User: A methionine sits exposed among the acidic residues of one helix on this target, a DNA-binding protein of the MmcQ/YjbR family from unclassified Acidobacteriota. How does a nanobody fit such a site?

Target: MSPRNRVTFDTVREIGRQLPGVEAGTAYGSPMLRVNGRIFTGIAVNRQAEPDSLMVYVADFEQRDMLLEEDPDTYYVKPHYERAPVVLVRLSRVTREALEDLVRGAHRIVSRMPPARGRARKPAARRPRSLGRGSTRRP

Starting nanobody: DVQLQASGGGSVQAGGSLRLSCVASQNIDDFVYMGWYRQVPGSQRERVALILGSRTYYAGSVEGRFTISRDNAKNSIYLQMNNLKPEDSAVYYCRAVDPGDYWGQGTQVTVSS

Computed backbone of the complex, before any changes:
Amino acid sequence: MSPRNRVTFDTVREIGRQLPGVEAGTAYGSPMLRVNGRIFTGIAVNRQAEPDSLMVYVADFEQRDMLLEEDPDTYYVKPHYERAPVVLVRLSRVTREALEDLVRGAHRIVSRMPPARGRARKPAARRPRSLGRGSTRRP
Amino acid sequence: DVQLQASGGGSVQAGGSLRLSCVASQNIDDFVYMGWYRQVPGSQRERVALILGSRTYYAGSVEGRFTISRDNAKNSIYLQMNNLKPEDSAVYYCRAVDPGDYWGQGTQVTVSS
């Protein structure tokens, strides 16, 4: 039984210990979890994120929009994060049950990322048709 | 590939109930989320209910009347629809995301006043 219902990154680690292949560590001095060498969740480090925010991969932008719509006091996004299917989670607001669902989901998403064959392009669900400049960004 | 088979639609009087079922061709624990959507001809498909882990989410128009549920042993999700209204008439589709995006064939729900 969690004392005082505190959700912290230790809560995230506890959930992660129950999932296959998870390694806890740090990135840029902030705690995070990896599966297959890839980060799937961690304390957000970009200055746009509020303190004590968790970055969590979501399956798609619809899932993100649903979370933002259903509980904007808990879930948010900032420009730095907008182009990736991630959501920021206020750990002071999220329930343990919701957190568990999100961490398990992010683990599934990252675990199933297709392996790159050389530098194969990932099939994107939908590439936004931006009015960006022209071509040719070099990889 | 993932296949989803939706069933349970039909015709019912306003105030009645129906239960939709969606059977997946694989273990539904492998999906990030599943859900039900509906579409009236000429309109965009709209979200009705989602299930993600132990959490459920509902469109405001159906909250309190519809319940989404899951039976992992049968690789199925359900939508229990109570107190049906004519505006609930639509083709209902089930969806699963893993993050691949899979849709079932629709099942028609018709609610007459």
């Amino acid at each position: 039984m969690s004392p005082r219902n505190r959700v912290t990154f230790d809560t995230v680690r506890e959930i992660g210990r129950q999932l296959p292949g998870v390694e806890a560590g740090t990135a840029y001095g902030s705690p995070m979890l990896r599966v297959n060498g890839r980060i799937f969740t961690g304390i957000a480090v970009n200055r746009q994120a509020e303190p004590d925010s968790l970055m969590v991969y979501v399956a798609d932008f619809e899932q993100r929009d649903m979370l933002l719509e259903e509980d904007p006091d808990t879930y948010y996004v900032k420009p730095h994060y907008e182009r990736a299917p991630v959501v920021l989670v206020r750990l002071s607001r999220v329930t343990r049950e919701a957190l568990e669902d999100l961490v398990r989901g992010a683990h599934r998403i990252v675990s199933r990322m297709p392996p790159a064959r050389g530098r194969a392009r990932k099939p994107a669900a939908r590439r936004p048709r931006s009015l960006g400049r022209g071509s040719t960004r070099r990889p | 590939d993932v296949q989803l088979q939706a069933s349970g639609g039909g015709s019912v009087q306003a105030g009645g109930s129906l239960r939709l079922s969606c059977v997946a061709s694989q273990n539904i624990d492998d999906f990030v989320y599943m859900g039900w959507y509906r579409q009236v001809p000429g309109s965009q498909r709209e979200r009705v209910a989602l299930i993600l882990g132990s959490r459920t989410y509902y469109a405001g128009s159906v909250e309190g009347r519809f319940t989404i549920s899951r039976d992992n042993a049968k690789n199925s999700i359900y939508l229990q629809m109570n107190n049906l209204k004519p505006e609930d008439s639509a083709v209902y589709y089930c969806r699963a995301v893993d993050p691949g995006d899979y849709w079932g064939q629709g099942t028609q729900v018709t609610v007459s006043s």

Advisor: All structures here are modelled, and each outcome reflects a computed assessment of the interface rather than a measured affinity. Numbering is sequential along each chain, with no antibody scheme.

That methionine, target Met66, lies against binder Leu50 and Tyr57. Nearby, target Asp60 and Glu62 meet binder Tyr33, Tyr37, Arg47 and Arg95. CDR2 reaches target Glu97 and Asp101, while aspartates in CDR1 and CDR3 face target Arg108 and Arg112. Each step mutates the parent, the best nanobody so far, and is compared with it.

User: What happens in CDR2 with phenylalanine in place of Leu52 and threonine in place of Ser54?

Advisor: Predicted affinity increases. Position 52 trades contact with target Gln63 for Leu102, a plausible partner for an aromatic ring, and still touches target Asp101. Thr54 keeps the hydrogen bonds to that aspartate but loses target Glu97. Both mutations enter the parent, with their separate contributions unknown.

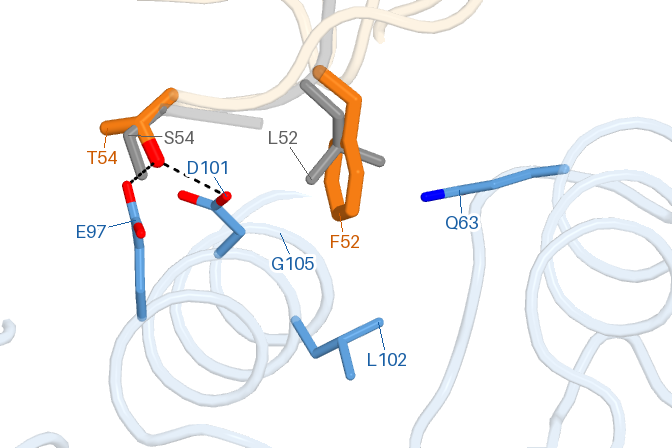
Phe52 and Thr54 replace leucine and serine near target Gln63, Glu97, Asp101 and Leu102, with old side chains gray, new ones orange and target residues blue. Each close-up shows one of several predicted models, with close polar atoms joined by dashes; the text goes by what most predictions agree on, which may be fewer bonds.

User: And phenylalanine in place of Tyr33, in CDR1?

Advisor: That brings a large predicted loss. Tyrosine rests against target Ala59, Asp60 and Gln63, hydrogen-bonding to Asp60. Phenylalanine keeps Ala59 and Gln63 but loses the aspartate, which suggests the hydroxyl matters.

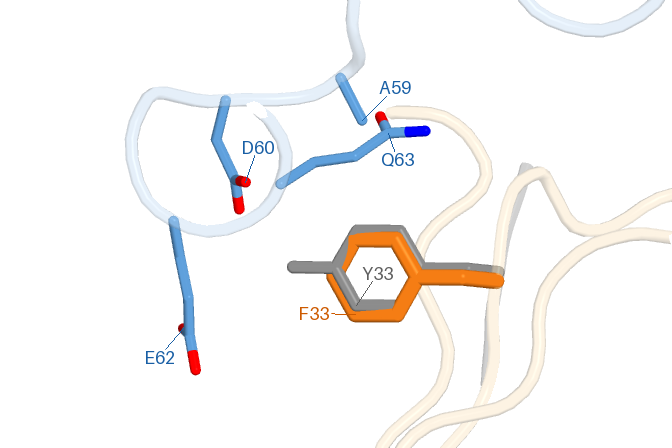
Phenylalanine replaces Tyr33 beside target Ala59, Asp60, Glu62 and Gln63.

User: How about histidine in place of Tyr33, with valine in place of Pro99 in CDR3?

Advisor: The pair ranks far lower. Histidine hydrogen-bonds to target Asp60 but no longer reaches Ala59. Valine keeps proline's contact with target Arg112 while losing Ile109, and binder Asp98 loses its backbone hydrogen bond to Arg112. Either mutation could be responsible.

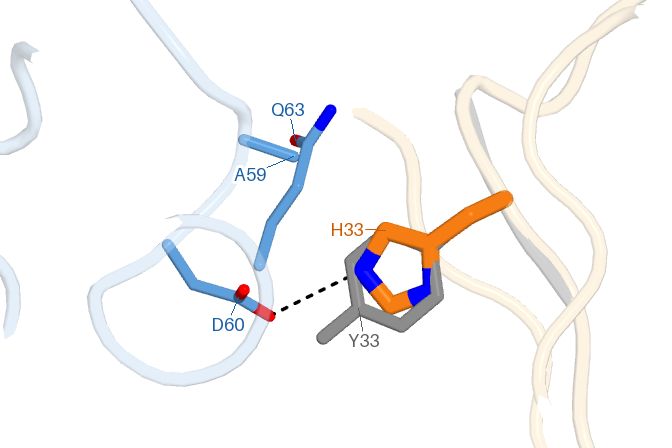
Histidine replaces Tyr33 near target Ala59, Asp60 and Gln63, with the parent overlaid on the new pose.

User: What about alanine in place of both Asp30 in CDR1 and Arg95 in CDR3?

Advisor: Predicted affinity decreases sharply, and the nanobody shifts position. Asp30's backbone hydrogen bond to target Arg112 gives way to a faint touch on Arg108. Arg95's salt bridges to target Asp60 and Glu62 vanish. Removing charges that complement the target probably hurts, though neither mutation is isolated.

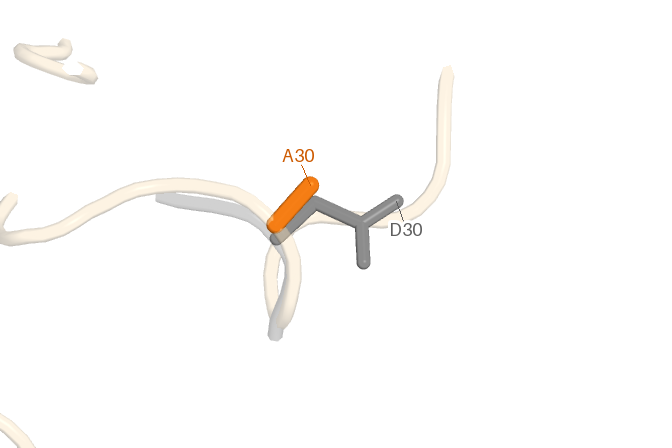
Alanine replaces Asp30, with no target residue close enough to draw.

User: Suppose we put glutamate in place of Phe31 in CDR1 and threonine in place of Pro99?

Advisor: The predicted effect is strongly negative. In the parent, Phe31 only grazes target Arg108, while Pro99 lies against Ile109 and Arg112. The variant has no reliable modelled placement, so contacts cannot explain the loss.

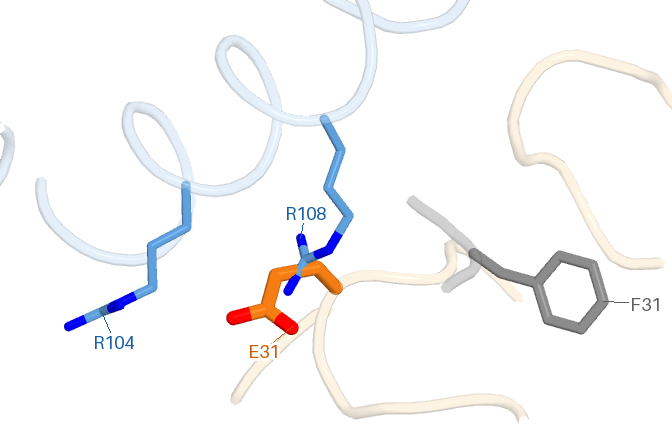
Glutamate replaces Phe31 near target Arg104 and Arg108, overlaid on the parent's pose.

User: What does tryptophan in place of Tyr33 do?

Advisor: It is computed to be very unfavorable. The larger ring keeps target Gln63 but loses Ala59 and the hydrogen bond to Asp60. Binder Arg95 also loses its bridge to Asp60. Extra aromatic bulk seems no substitute for tyrosine's shape and hydroxyl.

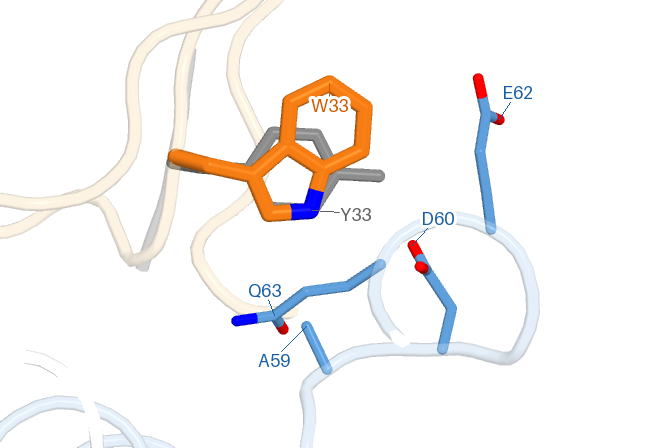
Tryptophan replaces Tyr33 beside target Ala59, Asp60, Glu62 and Gln63.

User: And histidine in place of Tyr33, together with asparagine in place of Thr54?

Advisor: This ranks far below the parent. The original residues hydrogen-bond to target Asp60 and Asp101, respectively. Both replacements could do so in principle, but the predicted arrangement is too uncertain to show whether they do.

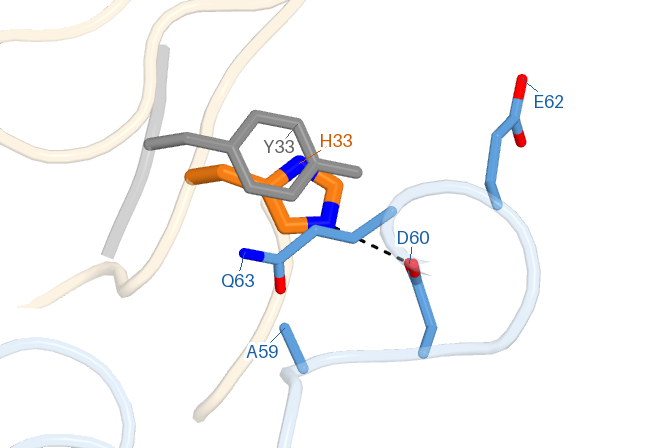
Histidine replaces Tyr33 near target Ala59, Asp60, Glu62 and Gln63.

User: What follows from glycine in place of Phe52?

Advisor: Predicted affinity decreases. The ring's packing against target Asp101 and Leu102 disappears, and glycine makes no lasting contact. Binder Tyr33 and Arg55 also lose target Ala59 and Ala98, respectively. The ring probably both fills space and steadies its neighbours.

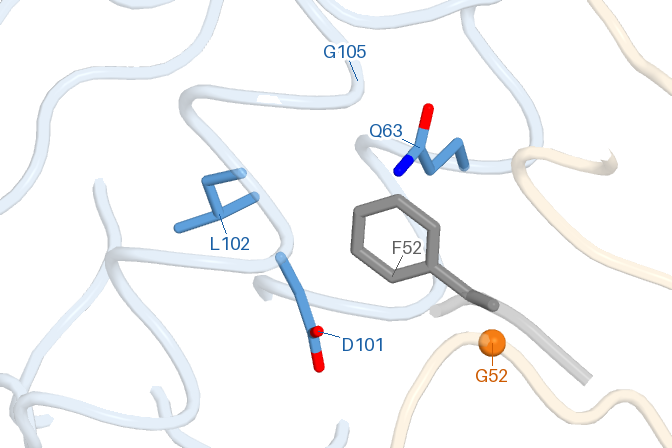
Glycine replaces Phe52 near target Gln63, Asp101, Leu102 and Gly105.

User: How do glutamine in place of Val32 in CDR1 and leucine in place of Phe52 fare?

Advisor: They produce a large predicted loss. Glutamine keeps valine's contacts with target Ala59 and Ile109 and adds a hydrogen bond to the Gly105 backbone. Leucine, however, leaves target Asp101 and Leu102 for Gln63, and binder Tyr33 loses Ala59. Weaker packing may outweigh the new bond.

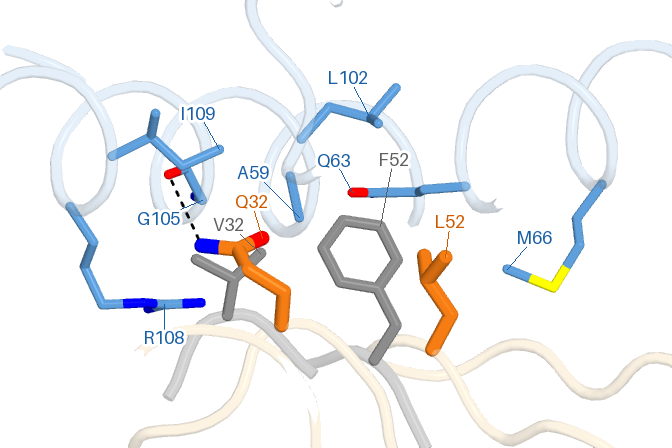
Gln32 and Leu52 replace valine and phenylalanine near target Ala59, Gln63, Leu102, Gly105 and Ile109.

User: What about threonine in place of Val32 and glutamine in place of Tyr33?

Advisor: The combination is computed to be highly unfavorable. It makes a nonpolar contact with target Ala59 and Ile109 more polar and removes the ring beside Asp60 and Gln63. No dependable pose emerges, leaving the cause open.

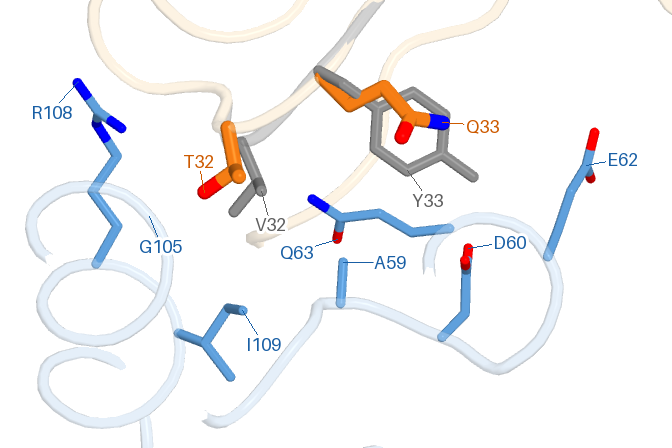
Thr32 and Gln33 replace valine and tyrosine near target Ala59, Asp60, Gln63 and Ile109, overlaid on the parent's pose.

User: And asparagine in place of Val32, with histidine in place of Arg55 in CDR2?

Advisor: Predicted affinity is essentially unchanged, so the parent stays. Asparagine keeps target Ala59 and Ile109 and hydrogen-bonds to the Gly105 backbone. Histidine exchanges a salt bridge with target Glu70 for hydrogen bonds to Asp101 and the Ala98 backbone. Elsewhere, binder Arg95 loses its bridge to target Asp60, and binder Asp98 its backbone bond to Arg112. Gains and losses may cancel.

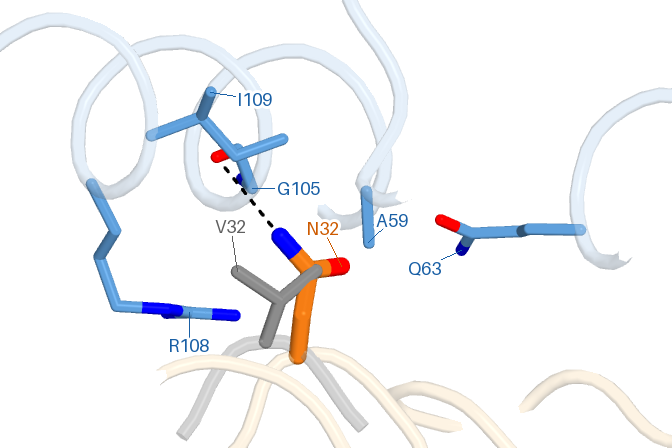
Asparagine replaces Val32 near target Ala59, Gly105, Arg108 and Ile109.

User: What happens with leucine in place of Val32 and phenylalanine in place of Tyr57 in CDR2?

Advisor: The predicted effect is negative. Leucine adds target Gly105 and Arg108 to valine's contacts, and Phe57 still lies against target Met66 and Glu70. The contacts offer no clear explanation, though crowding at 32 or the missing hydroxyl at 57 could contribute.

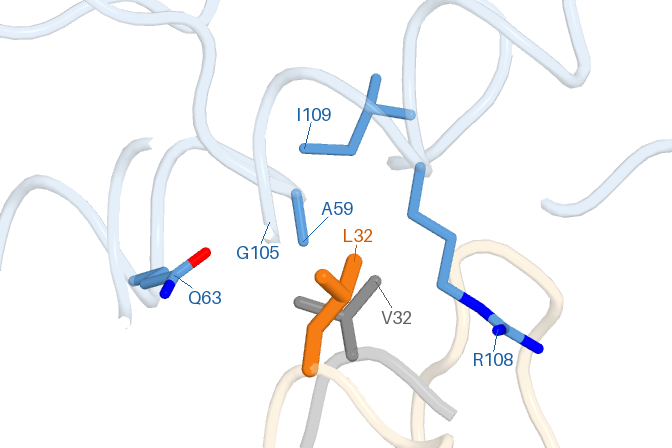
Leucine replaces Val32 near target Ala59, Gly105, Arg108 and Ile109.

User: How about glutamate in place of Asp29 in CDR1 and threonine in place of Leu50 in CDR2?

Advisor: This step gives a predicted gain, and both mutations join the parent. Asp29's backbone hydrogen bond to target Arg108 fades to a slight touch, while the smaller, more polar threonine still packs against Met66. Threonine may suit the acidic surroundings, but the contacts do not account for the gain.

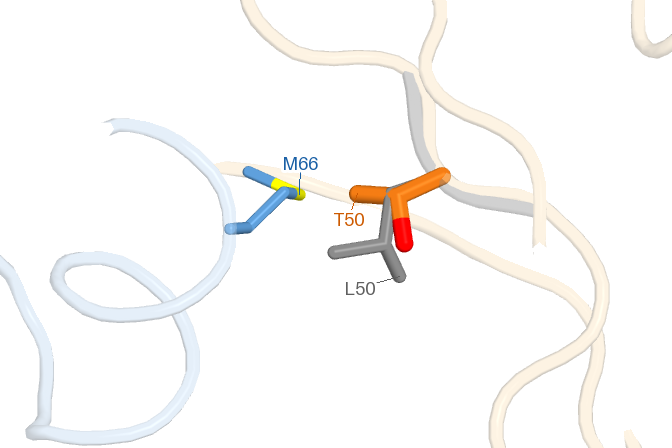
Threonine replaces Leu50 beside target Met66, with the parent overlaid on the new pose.

User: And lysine in place of Arg95?

Advisor: It ranks higher and is carried forward. Arginine bridges target Asp60 and Glu62, whereas lysine bridges only Glu62. Binder Pro99 gains contact with target Ala59, although the binder's own Asp101 now approaches the like-charged target Asp60. The slimmer cation may let CDR3 settle better, and the bridge to Asp60 appears dispensable.

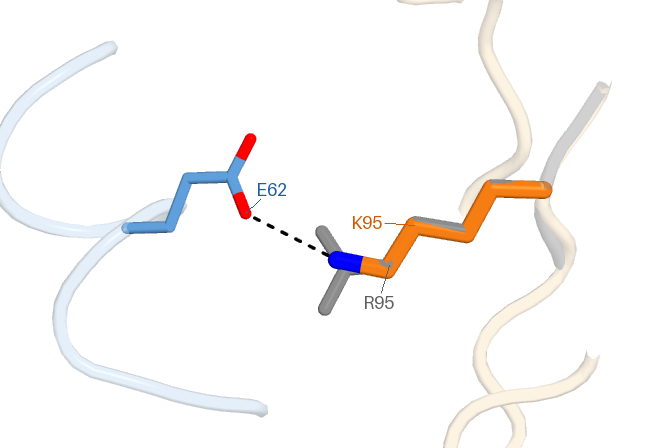
Lysine replaces Arg95 beside target Glu62, with the parent overlaid on the new pose.

User: What about valine in place of both Tyr33 and Gly53, the latter in CDR2?

Advisor: Predicted affinity decreases steeply. Val33 gives up tyrosine's contacts with target Ala59, Asp60 and Gln63, while position 53 only brushes target Asp101 either way. Binder Arg47 also loses its salt bridge to target Glu69. Losing tyrosine is the likelier cause, though replacing glycine could strain the loop.

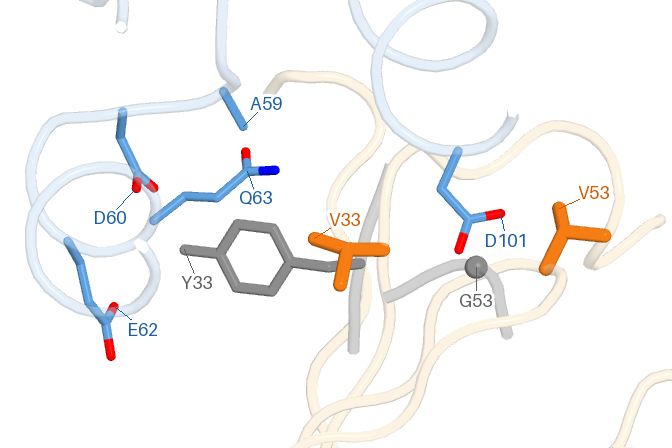
Valines replace Tyr33 and Gly53 near target Ala59, Asp60, Gln63 and Asp101.

User: And tryptophan in place of both Tyr33 and Phe52?

Advisor: The result is a large predicted loss. Trp52 keeps target Asp101 and Leu102 and adds Leu67. Trp33 lies against target Glu62, Gln63 and Met66, abandoning Ala59 and Asp60. That echoes tryptophan alone at 33, so Trp52 itself cannot be judged.

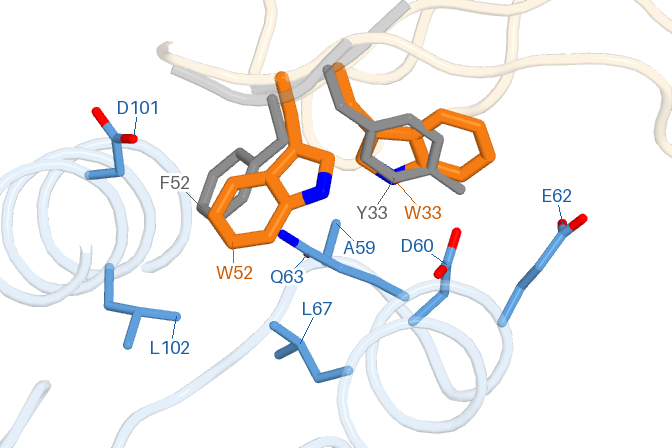
Tryptophans replace Tyr33 and Phe52 near target Asp60, Glu62, Gln63, Leu67, Asp101 and Leu102.

User: What does lysine in place of Phe52 do?

Advisor: It ranks much lower. Lysine forms a salt bridge with target Asp101 but loses the packing against Leu102. Binder Tyr33 also loses target Ala59 and Gln63, and binder Val32 loses Arg108. A charge pair apparently cannot replace the ring's nonpolar fit.

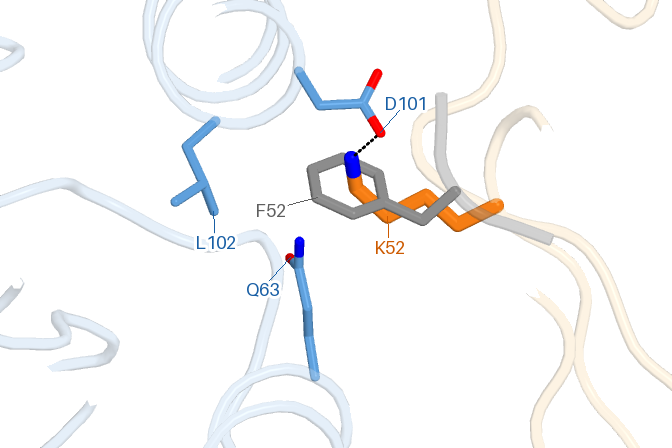
Lysine replaces Phe52 near target Gln63, Asp101 and Leu102.

User: Which design is best overall?

Advisor: The one carrying Glu29, Thr50, Phe52, Thr54 and Lys95. It ranks far higher than the start and has a confidently predicted interface, though real binding is unknown.

Final nanobody: DVQLQASGGGSVQAGGSLRLSCVASQNIEDFVYMGWYRQVPGSQRERVATIFGTRTYYAGSVEGRFTISRDNAKNSIYLQMNNLKPEDSAVYYCKAVDPGDYWGQGTQVTVSS

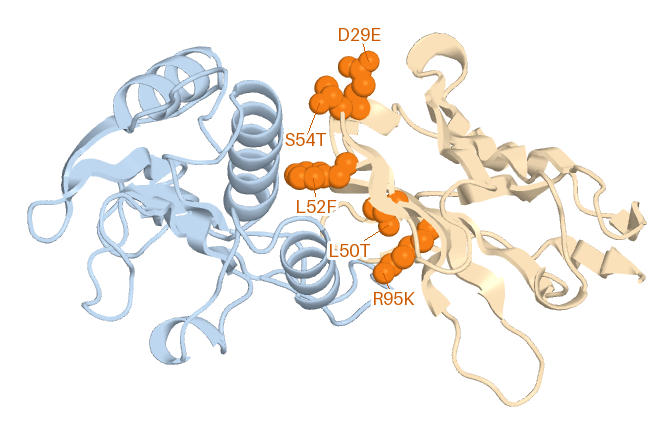
The final complex shows the target in pale blue, the binder in pale orange and the changed side chains as orange spheres.

User: So what does this target want from a binder?

Advisor: The predictions favor tyrosine at binder position 33, packing against target Ala59 and Gln63 and hydrogen-bonding to Asp60. Every variant replacing it ranks far lower. They also favor phenylalanine at 52 against target Leu102, beside a threonine at 54 that hydrogen-bonds to target Asp101.

Charges in the best design largely complement the site. Binder Lys95 and Arg47 pair with target Glu62 and Glu69, and binder Asp30 and Asp98 with target Arg108 and Arg112. Binder Val32 and Pro99 cover target Ala59 and Ile109, while binder Thr50 and Tyr57 cover Met66, though none of these is tested alone.

The predictions argue against replacing Tyr33 even with another aromatic residue, emptying or charging position 52, and removing the charges at 30 and 95 together. An added hydrogen bond or salt bridge is not expected to help when it costs the packing around it.